Shaping a minibinder against a Deinococcus sigma-70 region 2 protein

The binder covers a mostly helical surface of its target, an RNA polymerase sigma-70 region 2 domain-containing protein from Deinococcus. On this surface, aromatic and aliphatic side chains lie among charged ones.

Target sequence: MSIVSHVELGADAPLDVHAALLHDMVASKGSDMTACIQTFHRLLFALAARYPFPDPEEAVYLALSDIRHCCPGWTSSRLPAKVWVLAVAKRRFDQVARVNPSDERC

The binder has 75 residues and meets the target with three helices and their connecting loops.

Starting design: PLSEEELVRILEEKHEIFLRRLLASFPTGRPPPPPESGGGADIIALIRYAAQYGVKPYKEEIAFVREFFELERRQ

The predicted pose of the binder on its target:
Amino acid sequence: MSIVSHVELGADAPLDVHAALLHDMVASKGSDMTACIQTFHRLLFALAARYPFPDPEEAVYLALSDIRHCCPGWTSSRLPAKVWVLAVAKRRFDQVARVNPSDERC
Amino acid sequence: PLSEEELVRILEEKHEIFLRRLLASFPTGRPPPPPESGGGADIIALIRYAAQYGVKPYKEEIAFVREFFELERRQ
Repeated sequence: MSIVSHVELGADAPLDVHAALLHDMVASKGSDMTACIQTFHRLLFALAARYPFPDPEEAVYLALSDIRHCCPGWTSSRLPAKVWVLAVAKRRFDQVARVNPSDERC
Repeated sequence: PLSEEELVRILEEKHEIFLRRLLASFPTGRPPPPPESGGGADIIALIRYAAQYGVKPYKEEIAFVREFFELERRQ
């Protein structure tokens, strides 16, 4: 397959809107997360539905916090915007799910 | 059982609530407090139910997540 993801249509490839939003977020160092939250919250809840979280809102919040802190890595990753967002969120959700099953030992 | 139209409306209402809670909480640096009635678990159950029927407000998101897992790990 191609080394480079080509966008012939804006429907199912990295949309200009999603990538443009992440570029803006990177440029501002995440100073205003409003557009990111508005754009990605449904995708993040869809990911959270794969996990047995007692508090999925908290999990989504933590993923958004990681997205803000990790945002310089999006451009160097060369991943499509939605893929990068899910990768960061999944890493956080895996951590949250691991900690919750082990908390009984505290 | 819920009609597709009712499921869509309920999902949109629940997500507007959670969107507002996230937007309000993010500047404070703290996650939203859990809802008293366990509303977060309700949205997950609704999303899983919607996945069975492919309802439009979540159809693309659920499909994308499914493909993401297939690409990331195939054990």

All structures and binding effects described here, however reasonable they look, are computed and have not been measured. Each trial makes one or more replacements in the template, meaning the best design so far, and is judged against it. Replaced residues always belong to the binder, and the residues they touch belong to the target.

Trial 1. Q: Loop residue Pro32 rests against the target's Glu57 and Tyr61. What does P32E do to complex formation? A: Complex formation is predicted to be disfavoured. Glu32 finds no lasting partner, and although binder Ser25 gains contact with Tyr61, binder Tyr58 leaves Ala46. Proline probably supplies both packing and loop stiffness, while a carboxylate is a poor neighbour for Glu57. The template is unchanged.

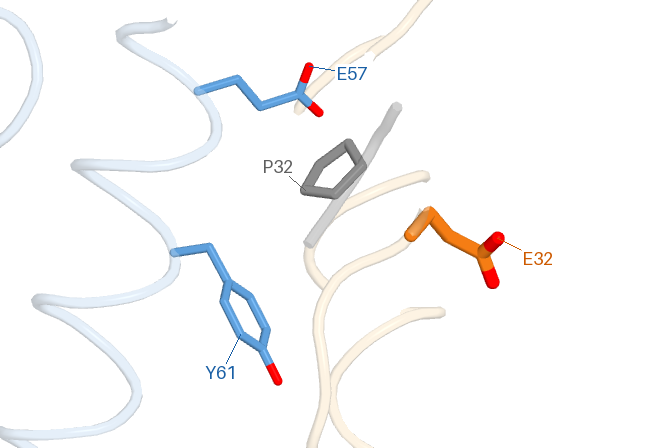
P32E beside Glu57 and Tyr61, with the old side chain gray, the new one orange and target residues blue. The close-ups each come from a single predicted structure, whose polar contacts are dashed; only those that persist from model to model count as bonds in the text.

Trial 2. Q: Ile44, in helix 2, touches the target's Ala48, Ala49 and Pro56. Could I44T give the binder a tighter hold? A: No, the predicted hold stays similar. The smaller, more polar threonine keeps only Ala49, which suggests that isoleucine's wider reach contributes little. The template keeps Ile44.

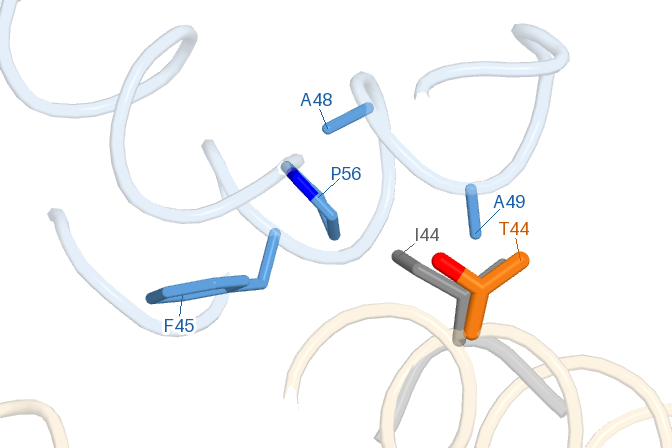
I44T with target Phe45, Ala48, Ala49 and Pro56.

Trial 3. Q: Loop residue Tyr58 lies against the target's Arg42 and Ala46. Tighter or looser binding after Y58W? A: Neither, really, as modelled. Tryptophan keeps Arg42 and exchanges Ala46 for Phe45. Binder Glu12 gains a salt bridge to Arg42, while binder His15 loses Phe45. The larger ring seems to redistribute contacts without net benefit and is not adopted.

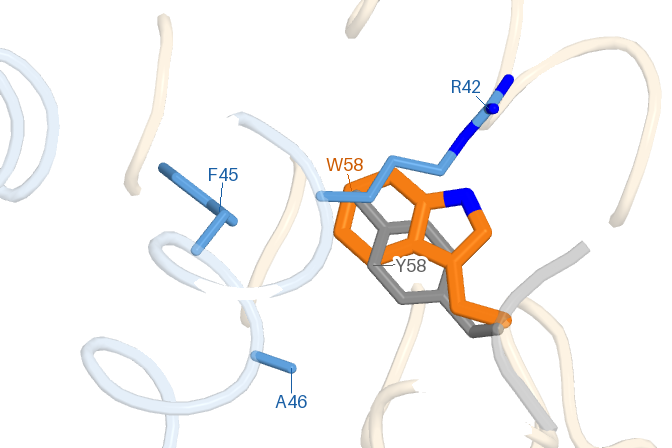
Y58W with target Arg42, Phe45 and Ala46.

Trial 4. Q: Phe69, in helix 3, contacts the target's Leu47, Arg50 and Lys90. Would F69E hurt how the binder sticks? A: No, no real effect is predicted. Glu69 gives up Leu47 and Lys90 but forms a salt bridge with Arg50, which now also lies near the like charge of binder Arg66. Gains and losses plausibly cancel, and Phe69 stays.

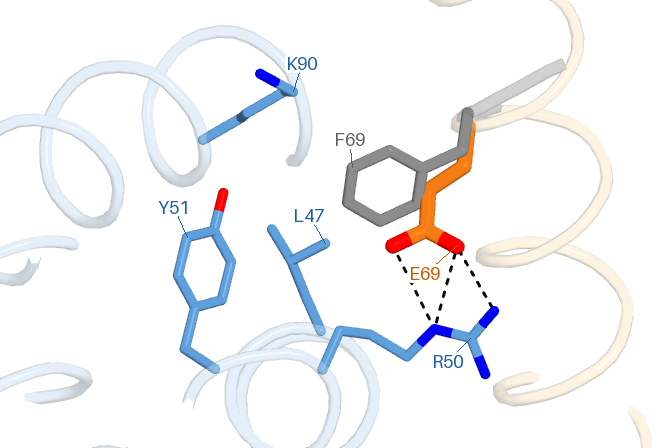
F69E with target Leu47, Arg50, Tyr51 and Lys90.

Trial 5. Q: Ile43, in helix 2, leans on the target's Phe45. How does I43F affect complex formation? A: Complex formation is predicted to be favoured. Phe43 has the same partner, and binder Leu22 now reaches Phe45 too, while binder His15 leaves it and binder Tyr58 leaves Ala46. A hydrophobic side chain without isoleucine's branch near the backbone may sit better in the helix and against the target's ring. I43F enters the template.

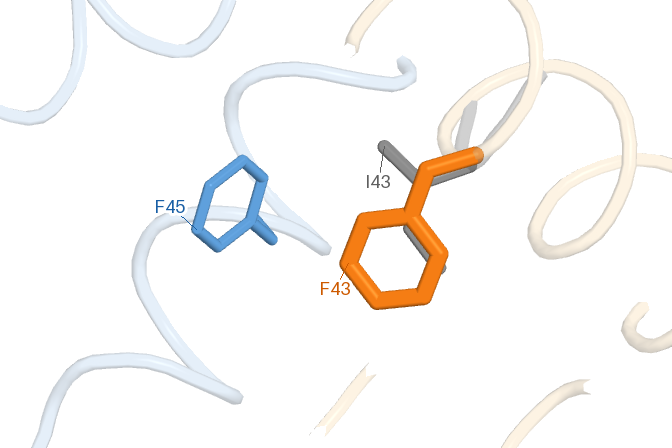
I43F with target Phe45.

Trial 6. Q: Arg21, in helix 1, lies along the target's Glu57 and forms a salt bridge with it. Could R21L tighten the hold? A: No, a far looser hold is predicted. The binder can no longer be placed reliably, so its new contacts are unknown. A shorter, wholly nonpolar side chain probably makes a poor partner for the carboxylate. Arg21 stays.

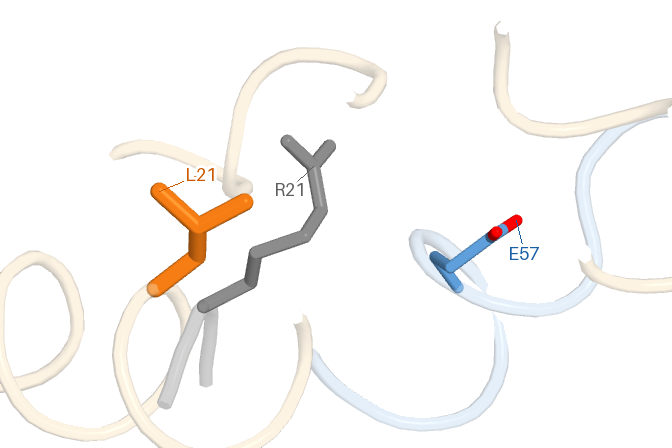
R21L with target Glu57.

Trial 7. Q: Ile44 of helix 2 now touches the target's Phe45 as well as Ala48, Ala49 and Pro56. Tighter or looser binding after I44V? A: Neither, by prediction. Valine, one carbon smaller, retains Ala49 and Pro56. As with threonine, the lost contacts appear dispensable. The template is unchanged.

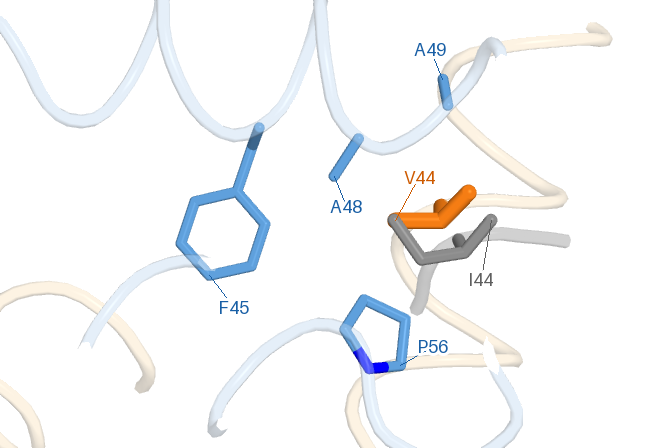
I44V with target Phe45, Ala48, Ala49 and Pro56.

Trial 8. Q: His15, in helix 1, presses against the target's His41 and Arg42 and hydrogen-bonds to both. Would H15A hurt binding? A: No, it is actually predicted to help. Alanine only grazes His41, and binder Tyr58 regains Ala46. Histidine's hydrogen bonds may not repay the cost of crowding this spot and shedding water, and alanine also favours a helix. H15A is carried forward.

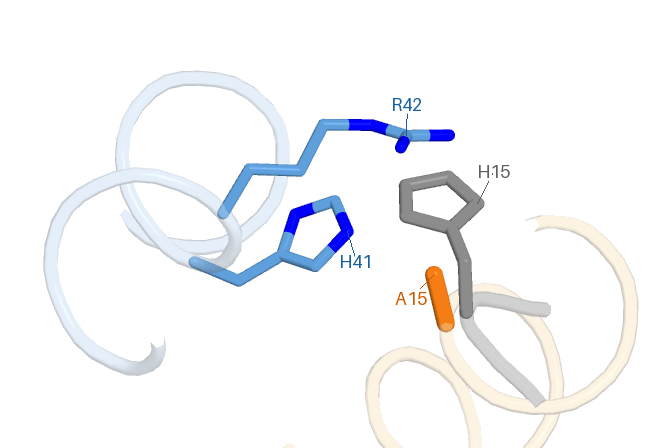
H15A with target His41 and Arg42.

Trial 9. Q: Phe26 of helix 1 nestles among the target's Met33, Ile37, Tyr61, Leu64, Ser65 and Arg68. In the binder's loops, Pro31 contacts Glu58 and Tyr61, Pro34 brushes Asp55, and Pro57 brushes Arg42. What do F26D, P31K, P34N and P57Q together do to complex formation? A: It is predicted to be strongly disfavoured. Asp26 merely skims Thr34, Lys31 makes a backbone hydrogen bond to Tyr61, Asn34 has no stable partner, and Gln57 still brushes Arg42. Binder Pro32 loses Glu57, while binder Glu12 pairs with Arg42. Exchanging a well-packed ring for a small charged group is a likely cause, though the four replacements cannot be separated. None is kept.

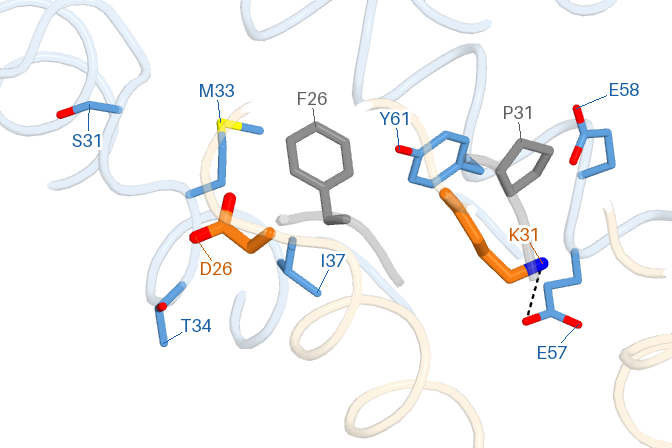
F26D and P31K with target residues including Met33, Thr34, Ile37, Glu58 and Tyr61.

Trial 10. Q: Leu23, in helix 1, sits against the target's Thr34, Ile37 and Gln38. Could L23P give a tighter hold? A: No, the computed hold is much looser, and no dependable bound arrangement emerges. Proline lacks both leucine's reach and the backbone NH needed for helical hydrogen bonding, so it probably removes packing and distorts the helix. Leu23 stays.

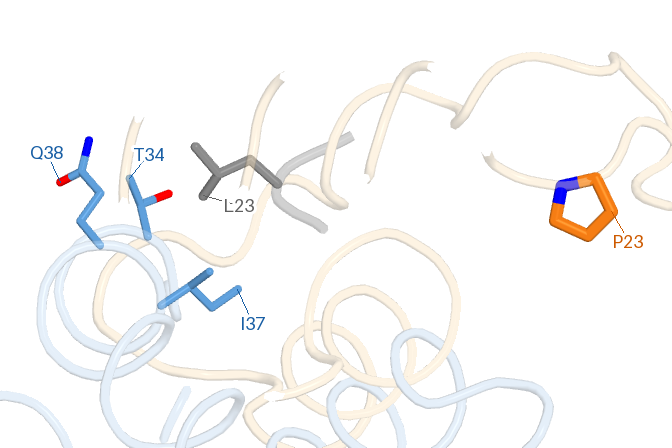
L23P laid onto the template's pose, with target Thr34, Ile37 and Gln38.

Trial 11. Q: Phe26 of helix 1 is surrounded by the target's Met33, Ile37, Tyr61, Leu64, Ser65 and Arg68. Tighter or looser binding after F26A alone? A: Far looser, as predicted, with the binder's position left uncertain. A methyl group presumably cannot fill this largely hydrophobic hollow, which supports the suspicion that losing the ring matters in trial 9. Phe26 stays.

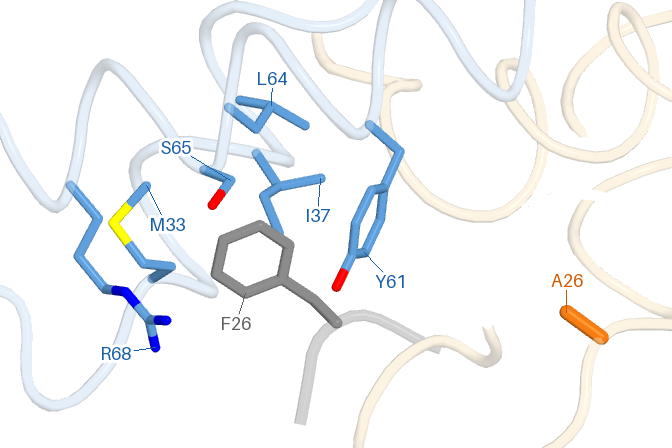
F26A laid onto the template's pose, with target Met33, Ile37, Tyr61, Leu64, Ser65 and Arg68.

Trial 12. Q: Arg21 of helix 1 has both packing and a salt bridge with the target's Glu57. Would R21Y hurt how the binder sticks? A: No, little effect is expected. Tyrosine lies against Glu57 without the salt bridge. Binder Ser25 gains Tyr61, while binder Leu22 loses Phe45, Pro31 loses Glu58, and Arg30 loses its backbone hydrogen bond to Tyr61. A long side chain with a flat, polar end may suffice here even without charge. The template keeps Arg21.

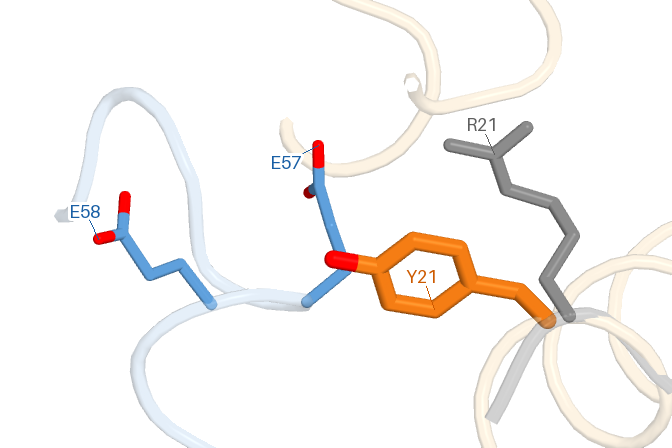
R21Y with target Glu57 and Glu58.

Trial 13. Q: R21K puts another positive side chain in place of the helix 1 arginine paired with the target's Glu57. What happens to complex formation? A: It is predicted to be disfavoured. Lysine keeps both the packing and the salt bridge, and only binder Tyr58's contact with Ala46 disappears, so the contacts do not readily explain the result. Taken with leucine and tyrosine, it suggests that a broad, flat, polar group matters more than charge. Arg21 stays.

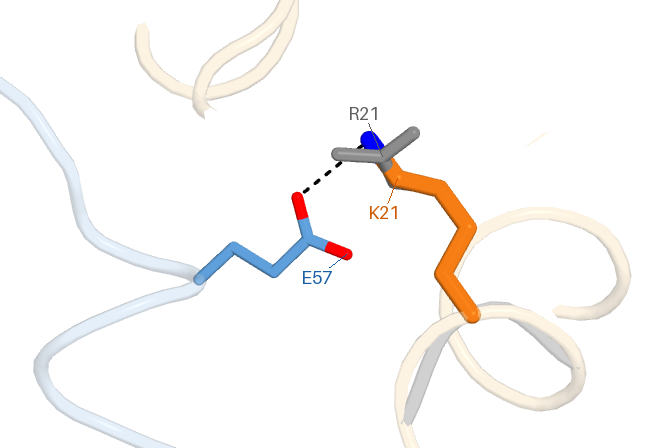
R21K with target Glu57.

Trial 14. Q: Leu23 of helix 1 meets the target's Thr34, Ile37 and Gln38, and loop residue Pro31 meets Glu58 and Tyr61. Phe43 of helix 2 touches Phe45, and Glu72 of helix 3 forms a salt bridge with Lys90. Could L23K, P31R, F43I and E72F tighten the hold? A: No, a much looser hold is predicted, with no trustworthy placement. The set puts charge at two packing sites, reverses trial 5 and removes a charge pair, and any of these may contribute. The template is unchanged.

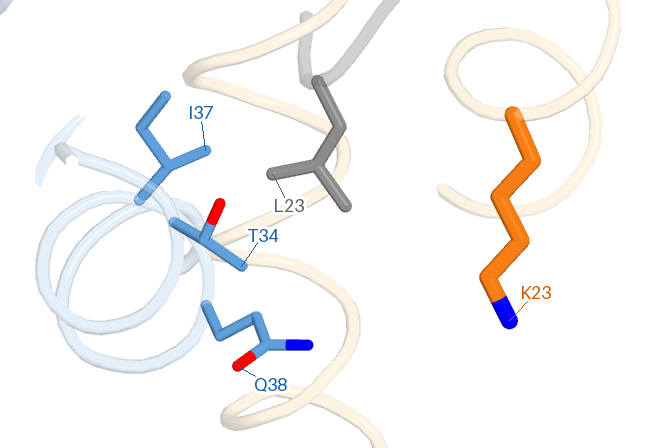
L23K laid onto the template's pose, with target Thr34, Ile37 and Gln38.

Trial 15. Q: Phe43 of helix 2 rests on the target's Phe45. Tighter or looser binding after F43L? A: Neither, really, in the prediction. Leucine still reaches Phe45, though binder Tyr58 loses Ala46. An aromatic ring therefore seems unnecessary. What leucine shares with phenylalanine, and isoleucine lacks, is an unbranched first side-chain carbon. The template keeps Phe43.

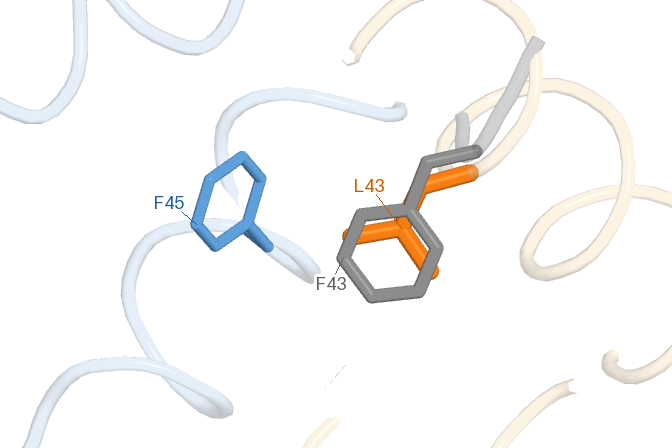
F43L with target Phe45.

Trial 16. Q: In the binder's loops, Arg30 makes a backbone hydrogen bond to the target's Tyr61, and Tyr58 contacts Arg42 and Ala46. In helix 3, Ile62 grazes Ala46 and Glu72 pairs with Lys90. Would R30H, Y58H, I62L and E72G hurt binding? A: Yes, they are predicted to hurt greatly, and the complex is too uncertain to read contacts from. Glycine cannot form the salt bridge and may loosen the helix, but no single replacement can be blamed. All four are set aside.

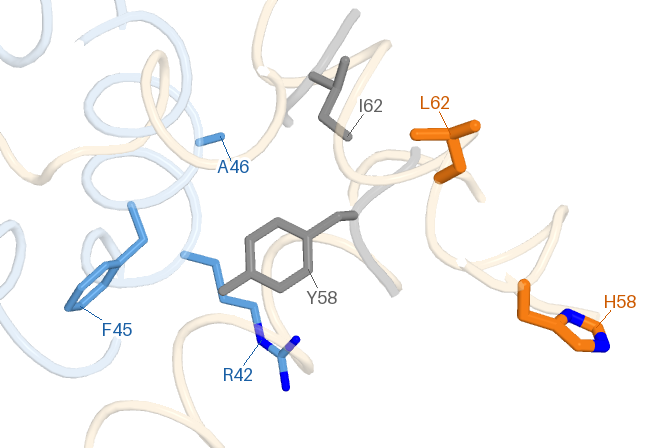
Y58H and I62L laid onto the template's pose, with target Arg42, Phe45 and Ala46.

Trial 17. Q: In the binder's loops, Pro35 skims the target's Glu57, and Tyr58 contacts Arg42 and Ala46. In helix 2, Ala41 just reaches Phe53, Pro54 and Pro56, while Ile44 touches Phe45, Ala48, Ala49 and Pro56. How do P35A, A41R, I44V and Y58F affect complex formation? A: It is predicted to be favoured. Ala35 still skims Glu57, Arg41 settles against Pro54 and Pro56, Val44 keeps Ala49 and Pro56, and Phe58 keeps Arg42. Binder Glu12 gains a salt bridge to Arg42 and Ala15 a backbone hydrogen bond to His41, while Pro31 loses Glu58. Arginine's long chain may usefully cover the target's prolines, but the credit belongs to the set, since only I44V has been tried alone, with no clear effect. All four enter the template.

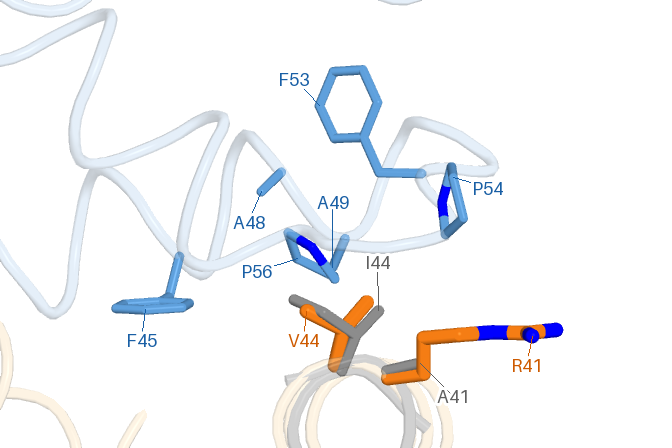
I44V and A41R with target Phe45, Ala48, Ala49, Phe53, Pro54 and Pro56.

Trial 18. Q: Loop residue Gly29 makes a backbone hydrogen bond to the target's Tyr61, and Ala35 in the same loop brushes Glu57. In helix 3, binder Glu61 contacts Arg42 and Leu43, and Phe69 contacts Leu47, Arg50 and Lys90. Could G29K, A35S, E61S and F69W give a tighter hold? A: No, the modelled hold is far looser, with no credible docking arrangement. The loop may need glycine's flexibility, serine may be too short at position 61, or tryptophan may be too bulky, but the trial cannot distinguish these causes. None is kept.

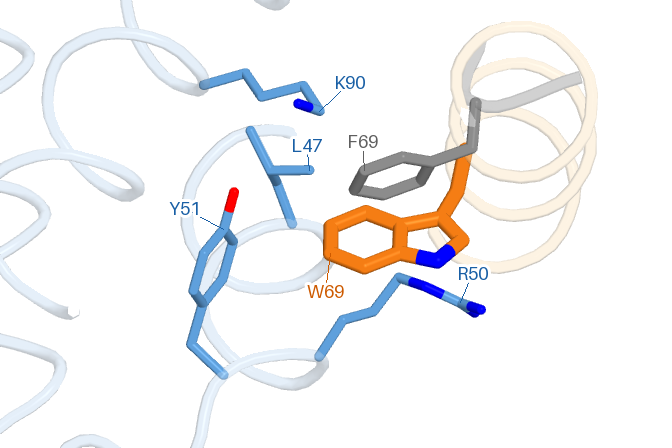
F69W laid onto the template's pose, with target Leu47, Arg50, Tyr51 and Lys90.

The best design overall comes from trial 17. It carries H15A, P35A, A41R, I43F, I44V and Y58F, and is predicted to bind far better than the starting design.

Final sequence: PLSEEELVRILEEKAEIFLRRLLASFPTGRPPPPAESGGGRDFVALIRYAAQYGVKPFKEEIAFVREFFELERRQ

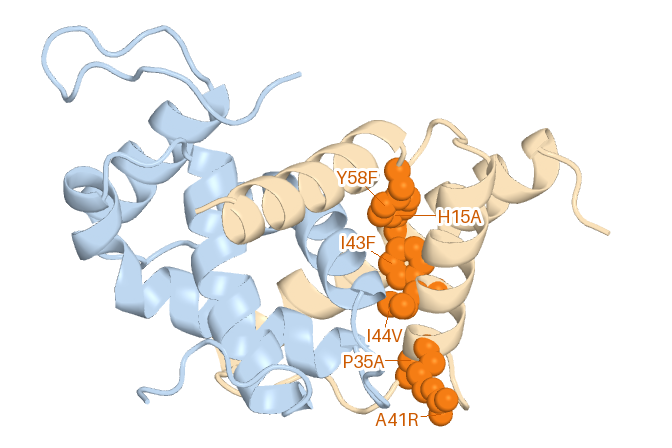
The whole final complex, with the target pale blue, the binder pale orange and side chains that differ from the start as orange spheres.

Against this target, the predictions favour a hydrophobic face on binder helix 1, with Phe26 filling the hollow around target Ile37, Tyr61 and Leu64, and Leu23 beside it. Binder Phe18, Leu19 and Leu22 extend that face, and Phe64, Val65 and Phe68 cover the patch around target Leu86, although no trial tests these six. Opposite target Glu57, the predictions prefer arginine or tyrosine at binder position 21, and proline over glutamate at 32. They favour small alanine over histidine at 15, near target His41, and phenylalanine or leucine at 43, against target Phe45. Arginine at binder position 41 is supported only as part of a set.

Binder position 44 tolerates valine or threonine, 58 accepts other large aromatic rings, and 69 can exchange packing for a salt bridge. The changes to avoid, by prediction, are shrinking Phe26, putting proline at 23, placing leucine or lysine at 21, and bringing a negative charge to position 32.